Side-chain changes in a minibinder against a helix-turn-helix protein

The target was a DNA-binding helix-turn-helix protein from Mogibacterium sp. CM50.

Target sequence: MVRKIRCNLLFAIGEVYFISEIYFTYIDRLNMKNILRELREKNNWTQRELSSKLGVSTRTIISLEKGHFNPSIKVAYKCSLIFGCPIEKIFCLEENYDNDRKEILR

Starting binder sequence: SKREKEIVSTVAAAQSLIRKMKAILITLPEQEGVGDPDEIVRNLDTLPEHHKKLMKLKAKMLKFAQ

Here is the predicted structure of the unmutated complex.
């Protein structure tokens, strides 16, 4: 194998390991626990009905319930008003950000 | 050689996917809380597809490096 081709191959392998580490770190952040679905179902609302109440798309509600990203402060506040439940409980903030909490309080 | 051309092609495909993943991964944290949620969802749907393809290319590249 030509030396240049082998060097490029090994560099690319290293790049794959690097981007995969970033990917899995980010995916761990996207796996946010929340009780949004449970609260919605307790009120007998469809995802479409909740999306109307919050002013977001139904696809956004689906993604939020799966824990794929955090809502904006505005949407989180609206959730707390609609469900009569603190933001930190709805979106499990203590559990999801346990590492950040410990680092700040250190 | 045929093998060397296959290695170059495989590396190029892997680097293309890495660039696409980097672009998404740089953008997503900046969009949290302020970005268009529909664009965030599209990026979140696309990212695993790129990663899956990249893992197949990784397996090929590791075999070439043996």
């Amino acid at each position: 194998m030509v030396r240049k081709i082998r060097c490029n191959l090994l560099f690319a392998i290293g790049e794959v390991y690097f981007i995969s580490e970033i990917y899995f770190t980010y995916i761990d952040r996207l796996n946010m626990k929340n009780i949004l679905r449970e609260l919605r179902e307790k009120n007998n609302w469809t995802q479409r009905e909740l999306s109307s109440k919050l002013g977001v798309s139904t696809r956004t509600i689906i993604s939020l319930e799966k824990g794929h990203f955090n809502p904006s402060i505005k949407v989180a506040y609206k959730c707390s008003l609609i469900f009569g439940c603190p933001i930190e409980k709805i979106f499990c903030l203590e559990e999801n950000y346990d590492n950040d909490r410990k680092e700040i309080l250190r | 050689s045929k093998r060397e051309k296959e290695i170059v092609s495989t590396v190029a495909a892997a680097q293309s996917l890495i660039r696409k993943m980097k672009a998404i991964l740089i953008t997503l944290p900046e969009q949290e809380g302020v970005g268009d949620p529909d664009e965030i969802v599209r990026n979140l749907d696309t990212l695993p597809e790129h990663h899956k393809k990249l893992m197949k290319l990784k397996a090929k590249m590791l075999k070439f490096a043996q």

All structures and effects on binding described here were computed predictions, not laboratory measurements.

The first mutant carried L54M, in the binder's second helix, where Leu54 had packed against target Val16. It was predicted to bind about as strongly as the incumbent, the best design so far, which was still the starting sequence and was retained. Methionine kept Val16 and reached target Ile19, while binder Met21 lost Ile19. One hydrophobic contact may simply have replaced another.

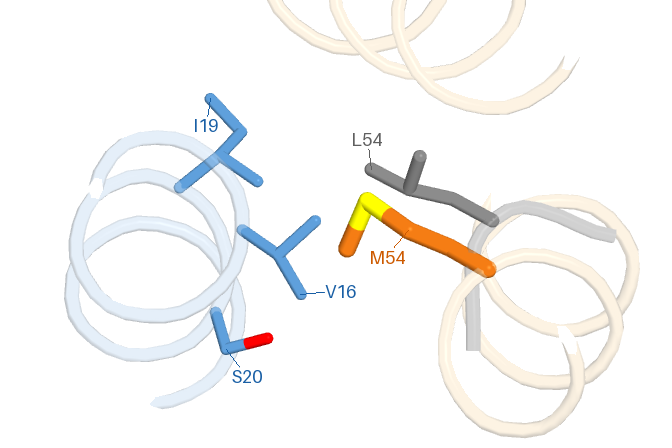
L54M with target Val16, Ile19 and Ser20; close-ups show the old side chain in gray, the new one in orange and target residues in blue. Dashes in these pictures mark polar contacts in a single prediction; only those that persist from model to model count as bonds in the text.

In the first helix, L28V shortened a leucine that lay against target Tyr26. Relative to the incumbent, this gave a roughly equivalent binder in the prediction, and the change was not kept. Valine only grazed the ring, but binder Leu44 gained contact with it and binder Glu32 met target Phe69, which perhaps compensated.

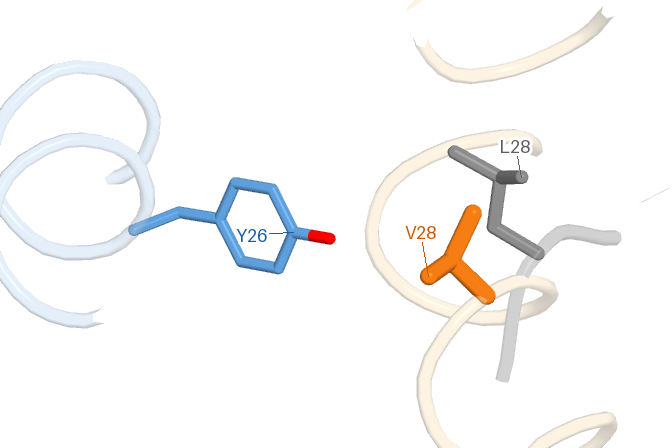
L28V beside target Tyr26.

P29E replaced the neighbouring proline, which also rested on target Tyr26. Predicted affinity improved, and this mutant became the incumbent. Glu29 formed a salt bridge with target Arg29, and the charge pairing plausibly outweighed the proline's packing and a lost contact between binder Leu25 and target Ile19. In this model, Glu32 in the binder's loop also lay against target Asn70 and hydrogen-bonded to it.

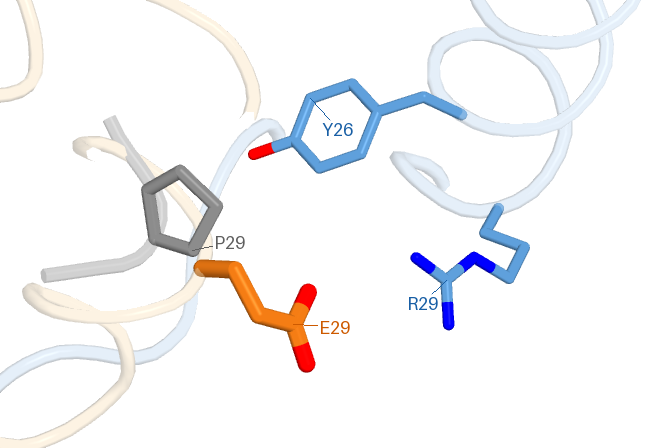
P29E with target Tyr26 and Arg29.

V41A trimmed a second-helix valine that packed against target Arg59, Thr60 and Phe69. Once it was in the sequence, computed affinity was lower, and valine was retained. Alanine reached only Arg59, and binder Glu32 lost its hold on Asn70. A lone methyl group was probably too small to fill the space in this arrangement.

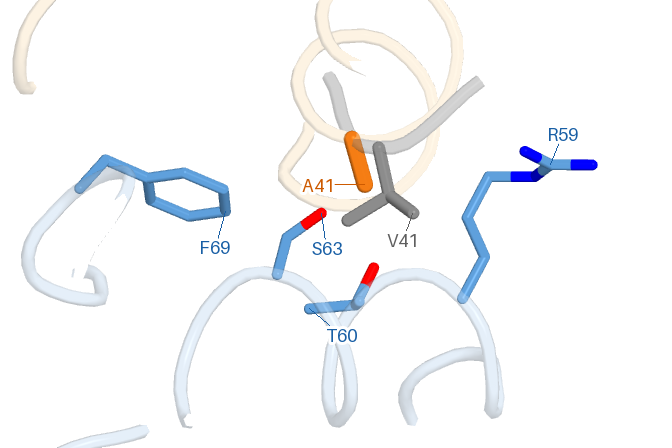
V41A among target Arg59, Thr60, Ser63 and Phe69.

The next mutant combined K22T and I40K. Lys22, in the first helix, had only brushed target Glu15 and Ile19, whereas Ile40, in the second, packed on target Phe69. The mutant was predicted to bind more weakly than the incumbent and was set aside. Thr22 barely reached Ile19, Lys40 still lay on Phe69, and the Glu32 bond to Asn70 disappeared. A charged side chain may suit that ring less well than isoleucine, although the two changes were not separated.

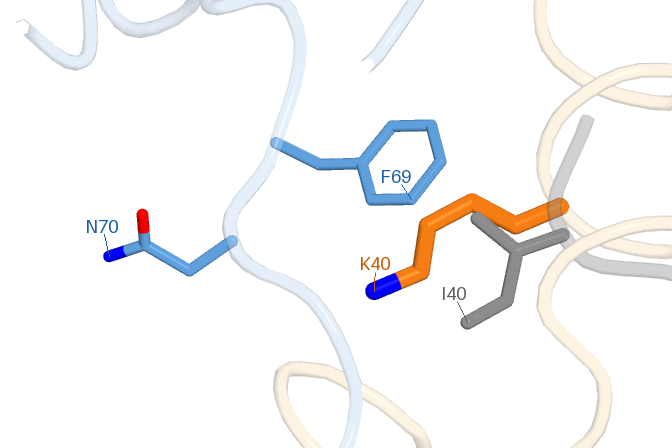
I40K with target Phe69 and Asn70.

G33K and A65I were also made together. Gly33, in the loop, skirted the target from Asn70 to Ile73, and Ala65, near the binder's C-terminus, made a backbone hydrogen bond to target Arg6. Relative to the incumbent, the pair produced a poorer predicted binder and was discarded. Ile65 packed on target Leu9, Leu10 and Ile13 in place of that bond, Lys33 found no stable partner, and Glu32 released Asn70. The added hydrophobic packing apparently did not offset the losses, which could have come from either change.

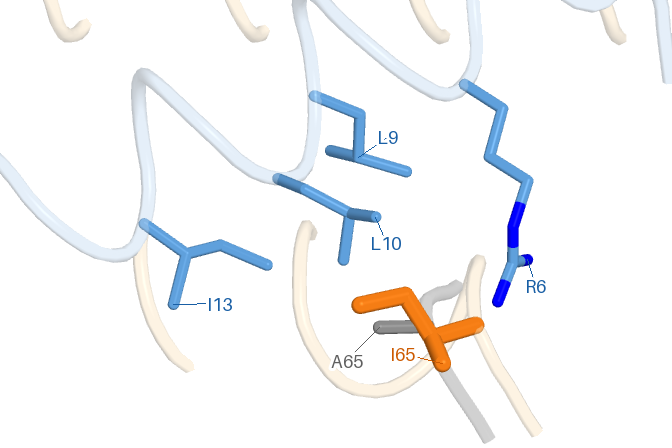
A65I with target Arg6, Leu9, Leu10 and Ile13.

Another mutant joined I40T and H51F in the second helix. Ile40 lay on target Phe69, while His51 hydrogen-bonded to target Ser20 and packed against Ser20, Tyr23 and Phe24. Modelled affinity was reduced, so neither change was kept. Both new residues retained the packing partners, but phenylalanine could not make the hydrogen bond. That loss, or the smaller and more polar threonine against Phe69, may have been responsible.

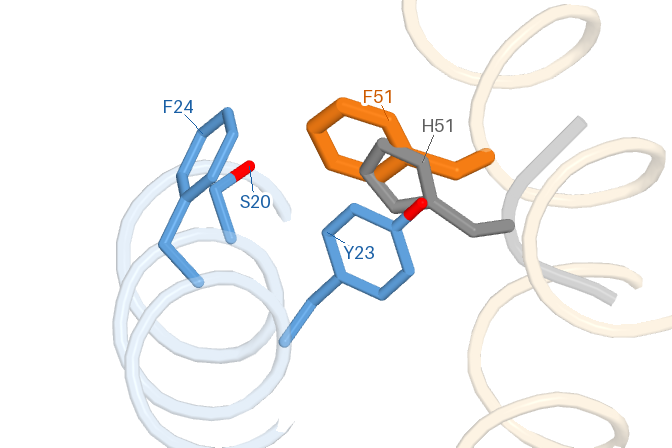
H51F with target Ser20, Tyr23 and Phe24.

D45E lengthened a second-helix aspartate that formed a salt bridge with target Arg59. With this change in place, predicted affinity fell, and aspartate stayed. Glu45 still made the bridge, although binder Glu32 lost Asn70. The local contacts did not explain the result; the longer, more flexible acid may have paired with the arginine at a greater cost.

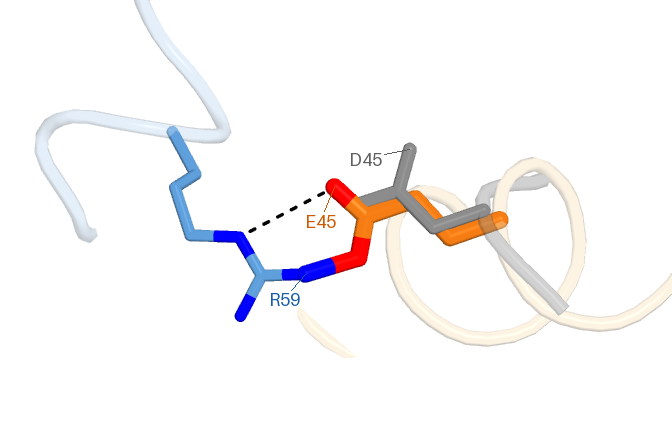
D45E facing target Arg59.

Q15H and L25Y altered the first helix, where Gln15 hydrogen-bonded to target Glu15 and Leu25 packed on target Tyr26. This mutant was expected to bind more weakly than the incumbent and was dropped. His15 exchanged the hydrogen bond for packing on target Phe11 and Ala12. Tyr25 touched target Ile22 and Tyr26 and bonded to the backbone of Tyr23, while the Glu32 link to Asn70 was again absent. The new contacts may have been worth less than the polar ones they displaced, but neither change could be singled out.

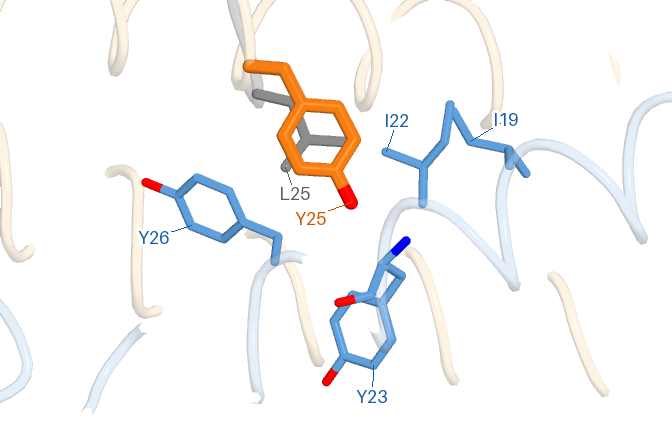
L25Y with target Ile19, Ile22, Tyr23 and Tyr26.

P48Y replaced a second-helix proline that scarcely reached target Tyr23. Compared with the incumbent, it yielded a binder of about equal predicted strength and was not adopted. Tyrosine packed on target Tyr23 and Ile27, but the hydrogen bonds from binder His51 to Ser20 and from Glu32 to Asn70 were lost. Gains and losses seemed to cancel.

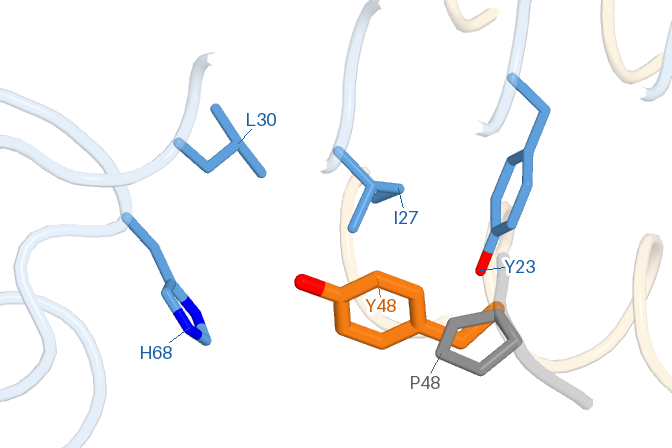
P48Y with target Tyr23, Ile27, Leu30 and His68.

P37V changed a proline at the start of the second helix, which sat against target Val56, Thr60 and Phe69. Computed affinity declined, and the incumbent stood. Valine retained Thr60 and Phe69 but not Val56, and Glu32 parted from Asn70. Valine starts a helix less readily than proline, and it brought no new interaction in return, which may account for the decline.

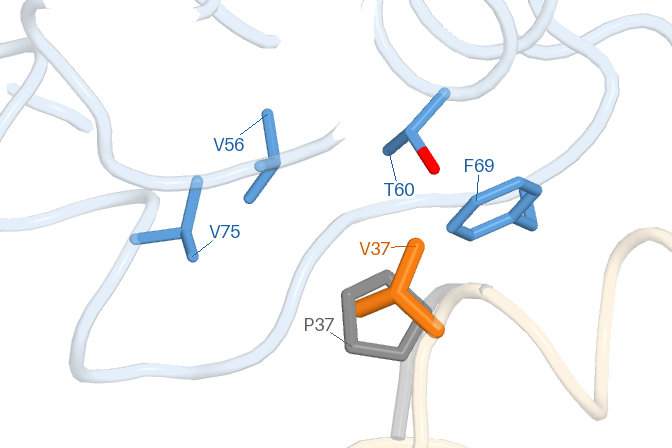
P37V with target Val56, Thr60, Phe69 and Val75.

E32V removed the loop glutamate that packed against and hydrogen-bonded to target Asn70. Once valine was present, affinity was predicted to be lower, and the change was rejected. Val32 made no persistent contact with the target. Being short and nonpolar, it could not replace the bond, which suggested that the Asn70 contact was useful to this incumbent.

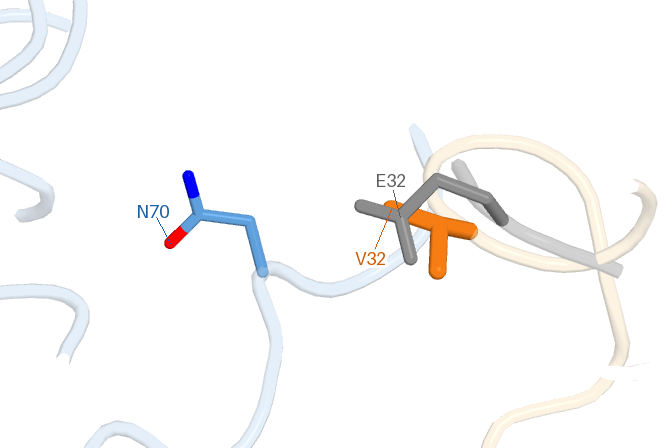
E32V near target Asn70.

G33T gave a side chain to the adjacent glycine, which lightly touched target Asn70, Pro71, Ser72 and Ile73. The mutant was modelled as binding more weakly than the incumbent and was not pursued. Like lysine before it, threonine found no steady partner. Glu32 lost Asn70 and binder Pro37 lost Phe69, so the loop probably needed glycine's small size or backbone freedom to lie close to the target.

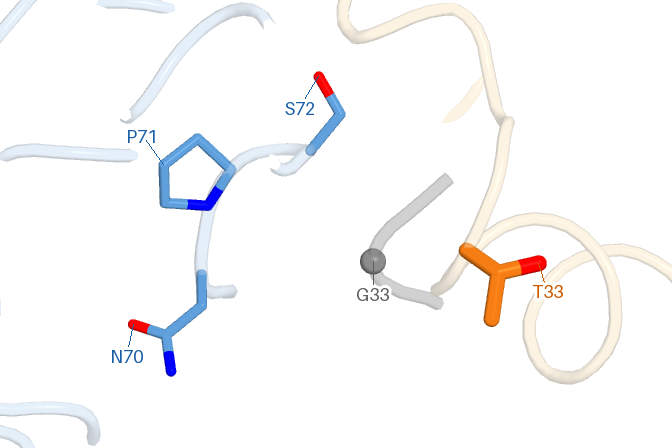
G33T with target Asn70, Pro71 and Ser72.

P37D was then combined with V41A. Pro37 had packed on target Val56, Thr60 and Phe69, and Val41 on Arg59, Thr60 and Phe69. Relative to the incumbent, the pair made a better predicted binder, and both changes were carried forward alongside P29E. Asp37 packed against target Phe69, Pro71 and Ser72 and hydrogen-bonded to both the backbone and side chain of Ser72. Ala41 now retained all of valine's partners, and binder Leu44 and Asp45 gained packing on Tyr26 and Arg59, respectively, although Glu32 lost Asn70. Because V41A alone had been unfavorable, the gain probably depended on Asp37, whose carboxylate could accept bonds unavailable to proline or valine. Alanine may have let the helix settle closer, but P37D was never tested alone.

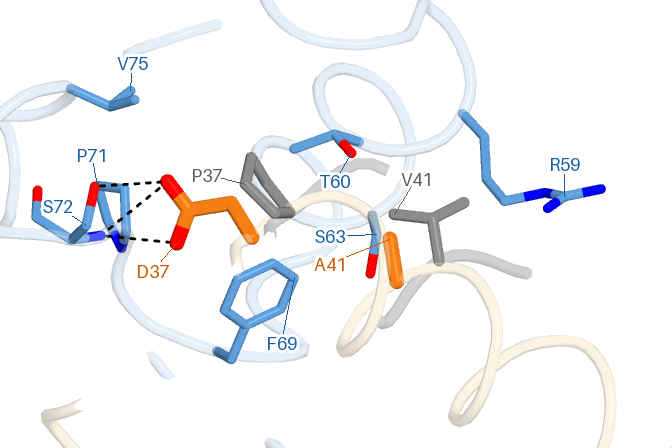
P37D and V41A with target Arg59, Thr60, Phe69, Pro71 and Ser72.

On this new incumbent, L25I was paired with D38S. Leu25 packed on target Tyr26, while Asp38, early in the second helix, lay against target Val56 and Ser57 and hydrogen-bonded to Thr60 and to the backbone and side chain of Ser57. Predicted affinity was greatly reduced, and the mutant was abandoned. Ser38 kept only the Thr60 bond, Ile25 merely grazed target Ile22, Tyr23 and Tyr26, and binder Leu44 lost Tyr26. Both the dismantled hydrogen-bond network and the looser packing were plausible causes.

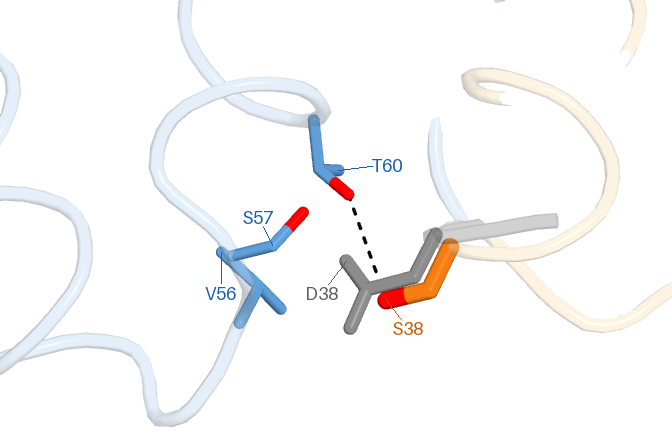
D38S with target Val56, Ser57 and Thr60.

V11T and L62M lay toward the binder's termini, where Val11 packed on target Leu9 and Ala12, and Leu62 on target Ile13. With both in the sequence, expected affinity was essentially unchanged, and the incumbent remained. Thr11 touched the target only lightly, Met62 preserved the Ile13 contact, and binder Phe64 lost Leu9 as Gln15 gained Ala12. This end of the interface appeared to tolerate modest changes of similar size.

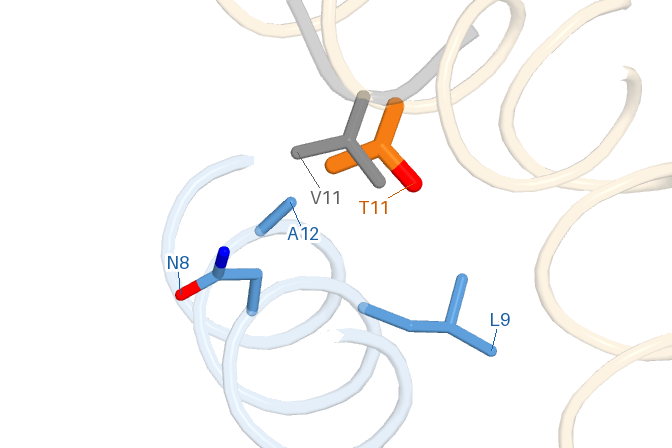
V11T with target Asn8, Leu9 and Ala12.

M21Q and D38E replaced a first-helix methionine packed on target Ile19 and Tyr23, and the aspartate bonded to Ser57 and Thr60. This mutant was predicted to bind about as strongly as the incumbent and did not replace it. Gln21 kept only Ile19, and binder His51 lost its Ser20 bond, but Glu38 reproduced the aspartate's contacts in full. The contrast with the serine mutant suggested that a carboxylate mattered more here than its exact reach, though each comparison included a second change.

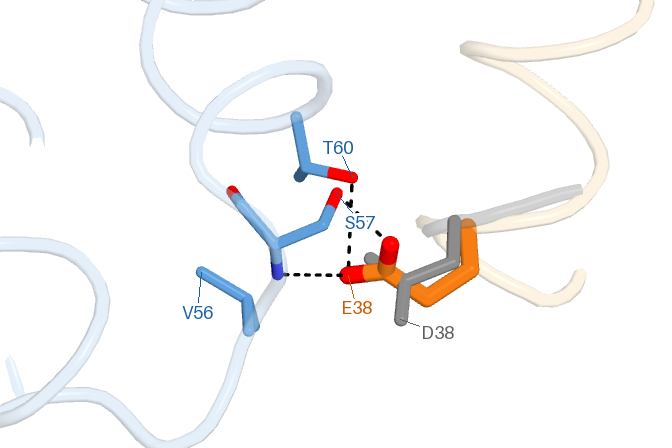
D38E with target Val56, Ser57 and Thr60.

L28M revisited the first-helix leucine on target Tyr26. Relative to the incumbent, it made the binder poorer in the prediction, and leucine was kept. Methionine still packed on the ring, and binder Gly33 even gained a backbone hydrogen bond with target Ile73, so the contacts offered no explanation. Since valine had been tolerated in the starting design, a branched, less flexible side chain may have been preferable.

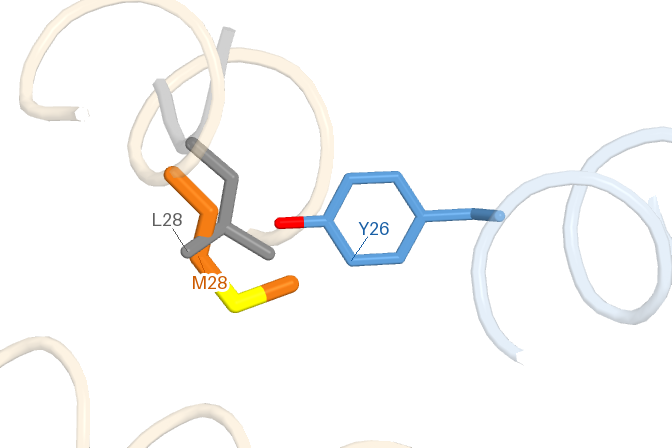
L28M against target Tyr26.

The best design overall carried P29E, P37D and V41A. It was predicted to bind far better than the starting design, and its interface was modelled with confidence.

Final binder sequence: SKREKEIVSTVAAAQSLIRKMKAILITLEEQEGVGDDDEIARNLDTLPEHHKKLMKLKAKMLKFAQ

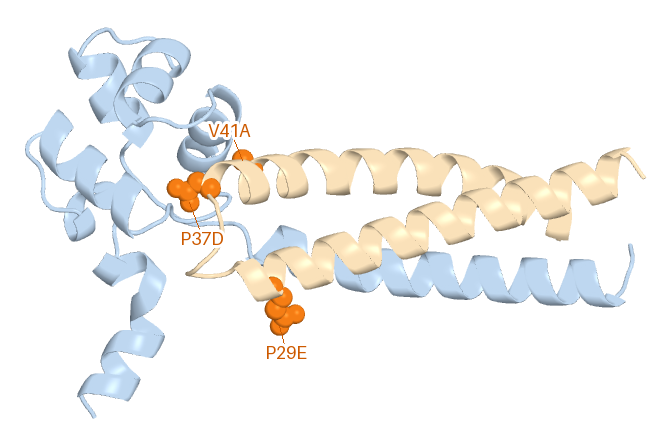
The final complex, with the target in pale blue, the binder in pale orange and the side chains that differ from the start as orange spheres.

Taken together, the predictions favored a binder that covered the target's hydrophobic helical face and placed acidic side chains at the polar sites around Phe69. Binder Ile7, Val8, Val11, Ile18, Met21, Leu54, Met61, Leu62 and Phe64 supplied nonpolar cover from target Ile5 to Tyr23, and Leu25, Leu28 and Leu44 surrounded Tyr26. Gln15 and His51 added hydrogen bonds to target Glu15 and Ser20. Extra packing on this face brought no predicted gain in the mutants tested.

At the start of the second helix, the models favored Asp37 bonded to target Ser72, aspartate or glutamate at position 38 for Ser57 and Thr60, isoleucine at 40 against Phe69, and aspartate at 45 for Arg59. Alanine at 41 was favored only in company with Asp37. Glutamate was preferred to proline at 29, although its bridge to target Arg29 was not among the final contacts, and the Glu32 bond to Asn70 seemed useful only in the earlier incumbent. The predictions argued against giving Gly33 a side chain, placing valine at 32 or 37, and using methionine at 28 or glutamate at 45. With less certainty, because the changes came in pairs, they also argued against removing the carboxylate at 38, replacing Leu25 or Ile40, and trading the hydrogen bonds of Gln15 or His51 for packing alone.